# Substitutions in a minibinder against a GNAT family N-acetyltransferase

Target, a GNAT family N-acetyltransferase: MTPDASADDSTGEREDEASDDPDPEIEVRVVDGDDLEDAFEVRHTVFVEEQDVDEELEYDEYDDDAVHFVAYDGEEPIGVARLRELEDGGGKVERVAVLKSRRGEGIGRLLMDAVEKRAEAMGLSPLVLHSQTHAAEFYDRLGYERHGEEFEEAGIPHVEMRKERLR

Starting binder: HRRSPTFVLRLARRLLVRAGVELRREAGRENVRAVRSRIERLDLDAGVARVRLTARFRDGRTERYRAVVRFDDDGRIRSIDIELDR

A model of the two together, with the target as the first chain:
Amino acid sequence: MTPDASADDSTGEREDEASDDPDPEIEVRVVDGDDLEDAFEVRHTVFVEEQDVDEELEYDEYDDDAVHFVAYDGEEPIGVARLRELEDGGGKVERVAVLKSRRGEGIGRLLMDAVEKRAEAMGLSPLVLHSQTHAAEFYDRLGYERHGEEFEEAGIPHVEMRKERLR
Amino acid sequence: HRRSPTFVLRLARRLLVRAGVELRREAGRENVRAVRSRIERLDLDAGVARVRLTARFRDGRTERYRAVVRFDDDGRIRSIDIELDR
Repeated sequence: MTPDASADDSTGEREDEASDDPDPEIEVRVVDGDDLEDAFEVRHTVFVEEQDVDEELEYDEYDDDAVHFVAYDGEEPIGVARLRELEDGGGKVERVAVLKSRRGEGIGRLLMDAVEKRAEAMGLSPLVLHSQTHAAEFYDRLGYERHGEEFEEAGIPHVEMRKERLR
Repeated sequence: HRRSPTFVLRLARRLLVRAGVELRREAGRENVRAVRSRIERLDLDAGVARVRLTARFRDGRTERYRAVVRFDDDGRIRSIDIELDR
């Protein structure tokens, strides 16, 4: 049912756009090893359960080599993002999600800030993502620019967005 | 393919994640601080796995659970039954 295939792209939730002042105790970390379960649990909750993405499509081969970010409230995982290196030297940002009950608190911005800081440290440019058109304003405010024409993916309009200079 | 190493690795990941998500739901997400899971037994022919979970709660308790996870030939999960381990 859900048309937003998470295997290819990620999009911030609209509720994160309503708040710029996240709780100062919320922390974003890069996770690996056993802590990777935290990232996948948030992805499952949001993409599979909330958005009805087929469970078999949610996990893909890029998960093994990507950089995974988790936003924590204490030990509780509440948000996630994935960054992978592209062959041309850019970075693909995917799987951006915040638990429904925690949207509107600025967590999506915290996640993207961490992603961009890490991408800069890795020398990745540009950063590329595919946004559902209804979420594109969130990325516009973060300095992403629309590229190309809108396209449909799983029946929902999307647009590619890029950020060329991370500073 | 159902028995390829890639299929098995991805199935194992799904089993672990689904068991953890289900435990958080059953125990109340606001009550659970952390969950870790590990497969104790995976029977591909029977379509069943046993998963051990360890949960740390907001009040400081640690509890262990076992989940029986059943899945079909495509690796799709059909049921998850969780019981306290002791």

All structures and binding changes described here were predicted computationally, and none was confirmed by measurement.

## Step 1: Arg24→Glu

The Arg24→Glu variant's predicted affinity sank far below that of the reference, the best design so far (here, the starting binder). In the binder's first helix, Arg24 had formed a salt bridge with target Glu41 and rested against Pro77. The variant could not be placed reliably on the target, plausibly because glutamate turned a charge attraction into a repulsion.

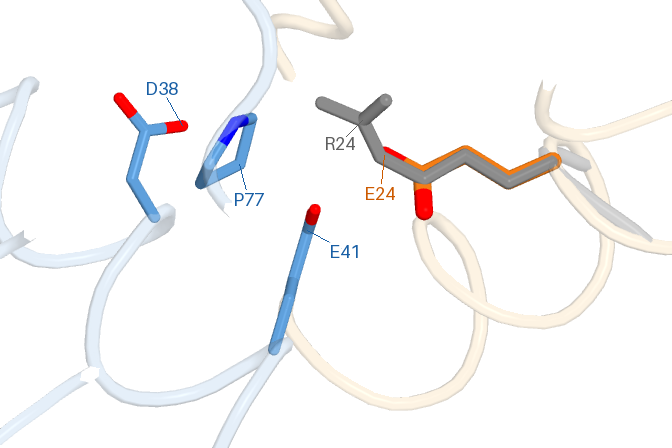
Arg24→Glu laid onto the earlier pose near Asp38, Glu41 and Pro77, with the old side chain gray, the new one orange and target residues blue. The close-ups each come from a single predicted structure, whose polar contacts are dashed; a bond that most other predictions lack is treated as absent in the text.

## Step 2: Arg13→Ser and Ser37→Tyr

With Arg13→Ser and Ser37→Tyr, the binder's modelled hold on the target was much weaker. Arg13, in the first helix, had lain against target Phe40 and paired with Asp64. Ser37, in the first strand, had hydrogen-bonded to target Glu37, including through the backbone. No dependable complex emerged, and this step could not separate the lost charge from the added bulk.

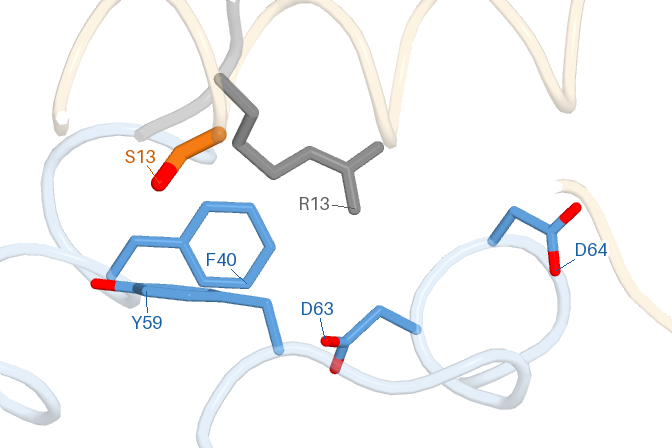
Arg13→Ser with target Phe40, Tyr59, Asp63 and Asp64.

## Step 3: Arg18→His and Arg25→His

Under Arg18→His and Arg25→His, computed affinity went down sharply. Along the first helix, Arg18 had contacted target His44 and formed a salt bridge with Glu55, while Arg25 had paired with Glu49. Histidine is shorter and mostly neutral, so both ion pairs may have been lost. The binding mode became uncertain, and neither substitution could be singled out.

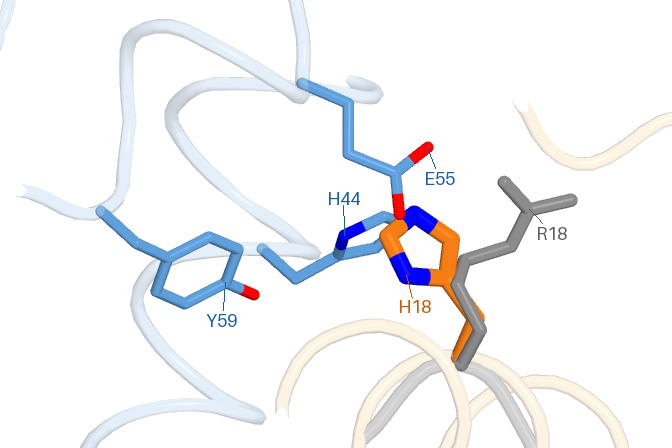
Arg18→His laid onto the earlier pose near target His44, Glu55 and Tyr59.

## Step 4: Ser37→Thr

Taken on its own, Ser37→Thr was predicted to disfavor binding. Threonine kept serine's hydrogen bonds to target Glu37, but elsewhere binder Arg14 lost its contact with target Tyr59. The extra methyl group may have shifted how the binder sat, although the local contacts did not explain the decline.

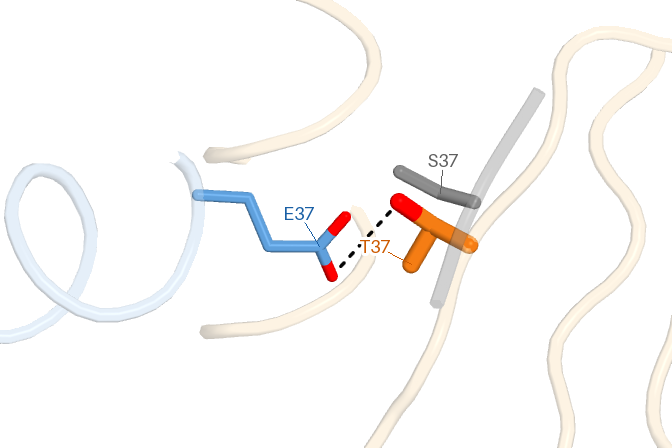
Ser37→Thr beside target Glu37.

## Step 5: Arg58→Gln

The Arg58→Gln variant's expected affinity fell well below the reference. Arg58 had reached from a binder loop to form a salt bridge with target Glu76, and without it the model found no convincing placement. Glutamine can donate hydrogen bonds but carries no charge, which suggested that polarity alone was insufficient here.

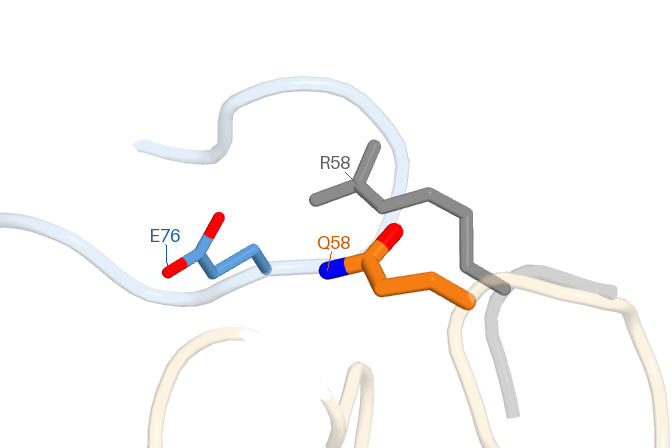
Arg58→Gln beside target Glu76.

## Step 6: Arg24→Pro

In the Arg24→Pro variant, the predicted hold on the target was far weaker. The complex was too uncertain to read new contacts from. Like glutamate, proline could not replace the salt bridge to target Glu41, making the missing positive charge a likely shared cause. It may also have distorted the helix.

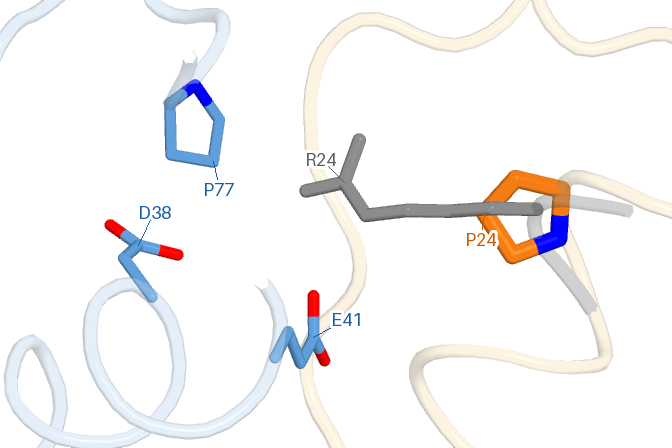
Arg24→Pro laid onto the earlier pose near target Asp38, Glu41 and Pro77.

## Step 7: Arg10→His and Ala34→Val

Under Arg10→His and Ala34→Val, modelled affinity dropped steeply. Arg10, early in the first helix, had leaned on target Glu61, while Ala34, in the first strand, had only grazed Glu75. The variant lacked a trustworthy binding geometry. Less positive charge near Glu61 or crowding near Glu75 could have been responsible.

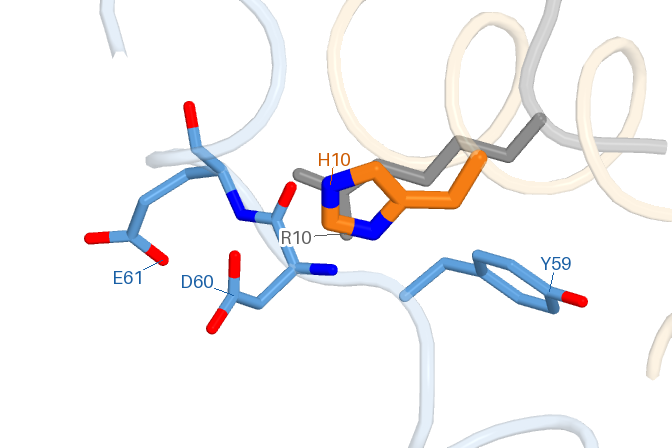
Arg10→His with target Tyr59, Asp60 and Glu61.

## Step 8: Val21→Arg

By itself, Val21→Arg appeared in the prediction to disfavor binding strongly. Val21 had nestled between the binder's first helix and target Glu41 and His44. Despite the nearby acidic residues, arginine left the binder without a well-defined position. The site probably needed a compact side chain more than another charge.

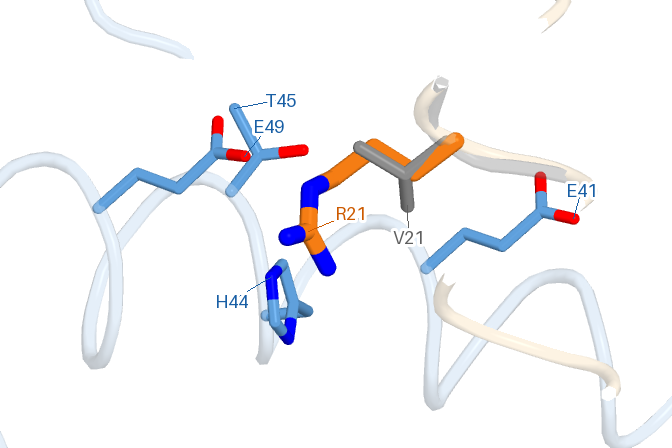
Val21→Arg laid onto the earlier pose near target Glu41, His44, Thr45 and Glu49.

## Step 9: Arg13→Ser

The Arg13→Ser variant's computed affinity landed far below the reference. Again no reliable complex formed, so this substitution sufficed for a large loss without the tyrosine of step 2. Serine presumably was too short to cover target Phe40 and had no charge to offer Asp64.

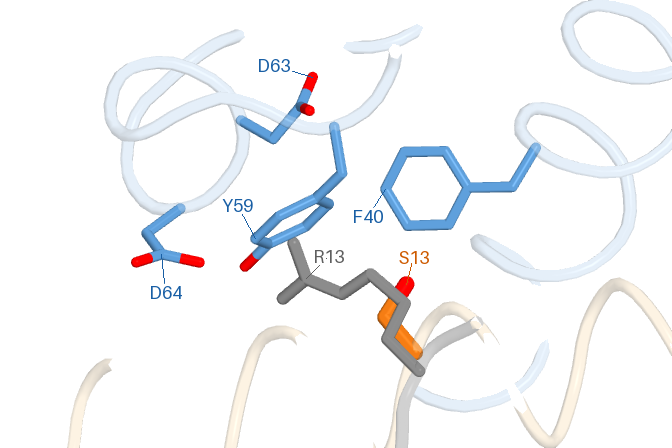
Arg13→Ser with target Phe40, Tyr59, Asp63 and Asp64.

## Step 10: Arg18→Lys and Asp74→Tyr

With Arg18→Lys and Asp74→Tyr, the binder's expected hold was much weaker. Lysine kept the charge facing target Glu55 but lacked arginine's flat guanidinium group, which may have suited His44. Asp74, in a binder loop, had only brushed target Glu56, and tyrosine added bulk there. The docking was unresolved, and the paired change left open whether lysine alone would be tolerated.

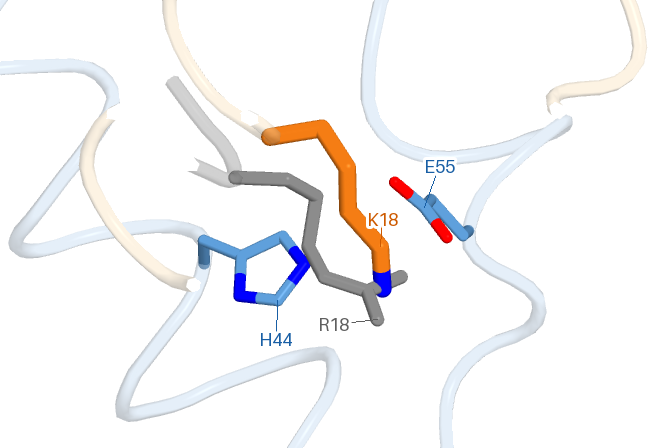
Arg18→Lys with target His44 and Glu55.

## Step 11: Arg14→Tyr and Arg76→Ile

Under Arg14→Tyr and Arg76→Ile, predicted affinity went down a long way. Arg14, in the first helix, had rested on target Glu55 and Tyr59, and Arg76, in a loop, had formed salt bridges with Asp54 and Glu56. The variant gave no credible arrangement. Both substitutions withdrew positive charge from the same acidic stretch, and either could have driven the loss.

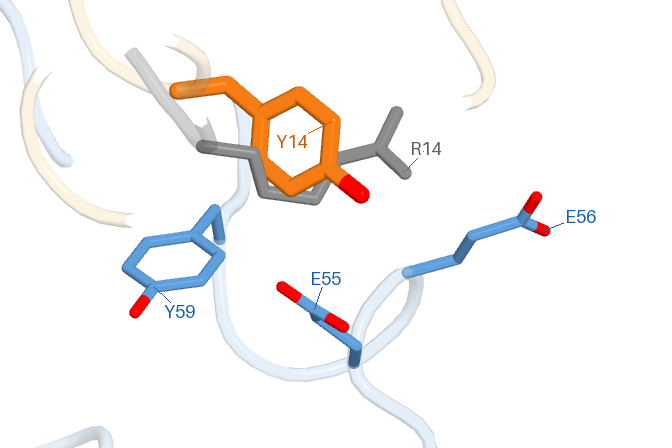
Arg14→Tyr with target Glu55, Glu56 and Tyr59.

## Step 12: Arg56→Ile

Taken alone, Arg56→Ile was computed to disfavor binding heavily. Arg56, in the binder's second strand, had paired with target Glu75. Isoleucine generally suits a strand but cannot balance a carboxylate, which probably explained why the binder no longer settled in a clear position.

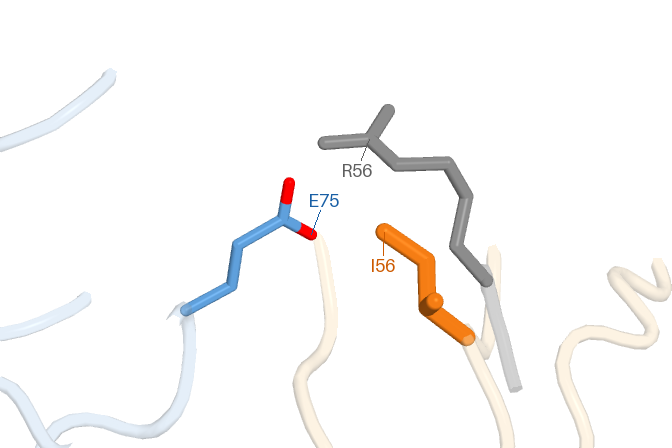
Arg56→Ile beside target Glu75.

## Step 13: Gly20→Arg

The Gly20→Arg variant's predicted affinity rose far above the reference. Gly20, in the first helix, had scarcely reached target Glu41. Arginine lay along target Glu37 and formed salt bridges with Asp38 and Glu41, apparently filling a vacant space with a complementary charge. Replacing glycine may also have steadied the helix.

The surrounding contacts shifted too. Binder Leu16 met target Glu37, Arg24 packed against Glu41, and Arg29 gained a salt bridge to Glu41. Binder Val17 lost contact with Glu41, and Ser37 gave up its hydrogen bonds to Glu37. This variant became the reference.

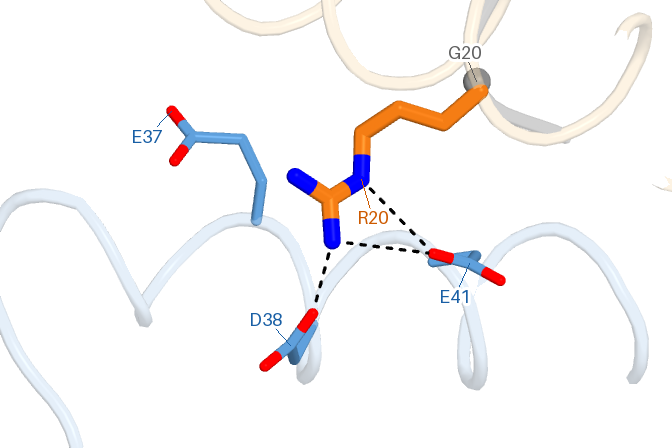
Gly20→Arg with target Glu37, Asp38 and Glu41.

## Step 14: Leu9→Met and Ala19→Pro

With Leu9→Met and Ala19→Pro added, the modelled hold on the target was stronger. Both positions lay in the first helix, and neither original residue had made lasting contact with the target. Met9 just skimmed target Asp64, and Pro19 made no consistent contact. The contacts did not explain the gain, particularly as proline usually strains a helix, and neither substitution could be credited alone. Both were carried forward with Arg20 in the new reference.

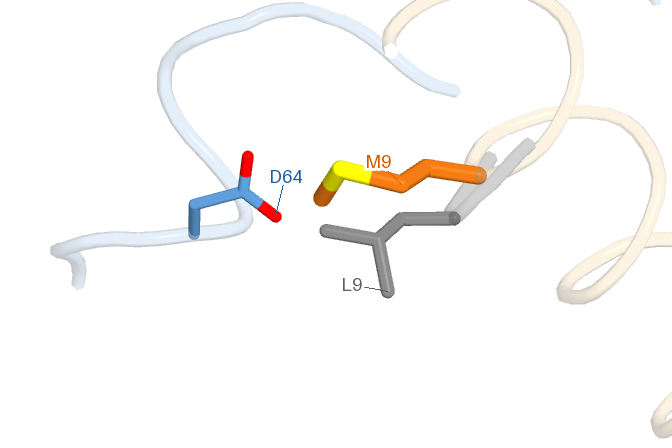
Leu9→Met beside target Asp64.

## Step 15: Arg24→Asn

Under Arg24→Asn, expected affinity went down sharply, and the reference was kept. Arg24 had both packed against target Glu41 and paired with its charge. With the short, neutral asparagine, the complex could no longer be modelled with confidence, even with Arg20 present. As with glutamate and proline, the result pointed to a need for a long, positive side chain.

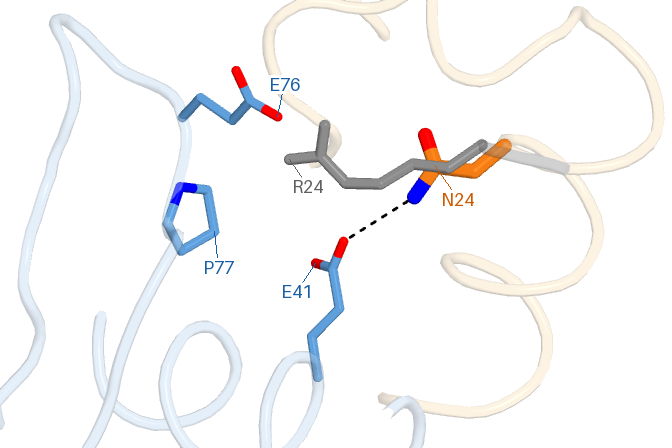
Arg24→Asn with target Glu41, Glu76 and Pro77.

## Final design

The best design came from step 14 and carried Leu9→Met, Ala19→Pro and Gly20→Arg. It had a confidently modelled interface and was predicted to bind far better than the starting binder.

Final binder: HRRSPTFVMRLARRLLVRPRVELRREAGRENVRAVRSRIERLDLDAGVARVRLTARFRDGRTERYRAVVRFDDDGRIRSIDIELDR

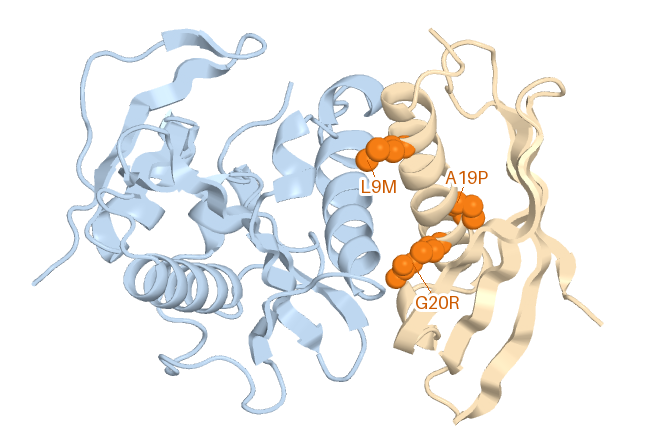
The final complex, with the target pale blue, the binder pale orange and the side chains changed from the start as orange spheres.

## What this target wants from a binder

The predictions favored long, positive side chains spread over an acidic surface. In the binder's first helix, Arg20 engaged target Asp38 and Glu41, Arg24 engaged Glu41, and Arg13 combined a salt bridge to Asp64 with packing against Phe40 and Tyr59. Outside the helix, Arg56 and Arg58 met target Glu75 and Glu76. Single substitutions supported arginine at each of these positions.

Binder Arg18, Arg25 and Arg76 paired with target Glu55, Glu49 and Asp54/Glu56, respectively, and Arg14 rested on Glu55, but these were changed only in combinations. Arg29, Arg33 and Arg36 added untested salt bridges to target Glu41, Glu75 and Asp35. Among the charges, the binder's nonpolar Leu16, Val17 and Val21 covered the target helix from Glu37 to His44.

The predictions argued against trading interface arginines for neutral or acidic residues, and against threonine in place of binder Ser37. They favored added charge where there was room for it, as at position 20, and a compact side chain where the binder already fitted closely, as at position 21.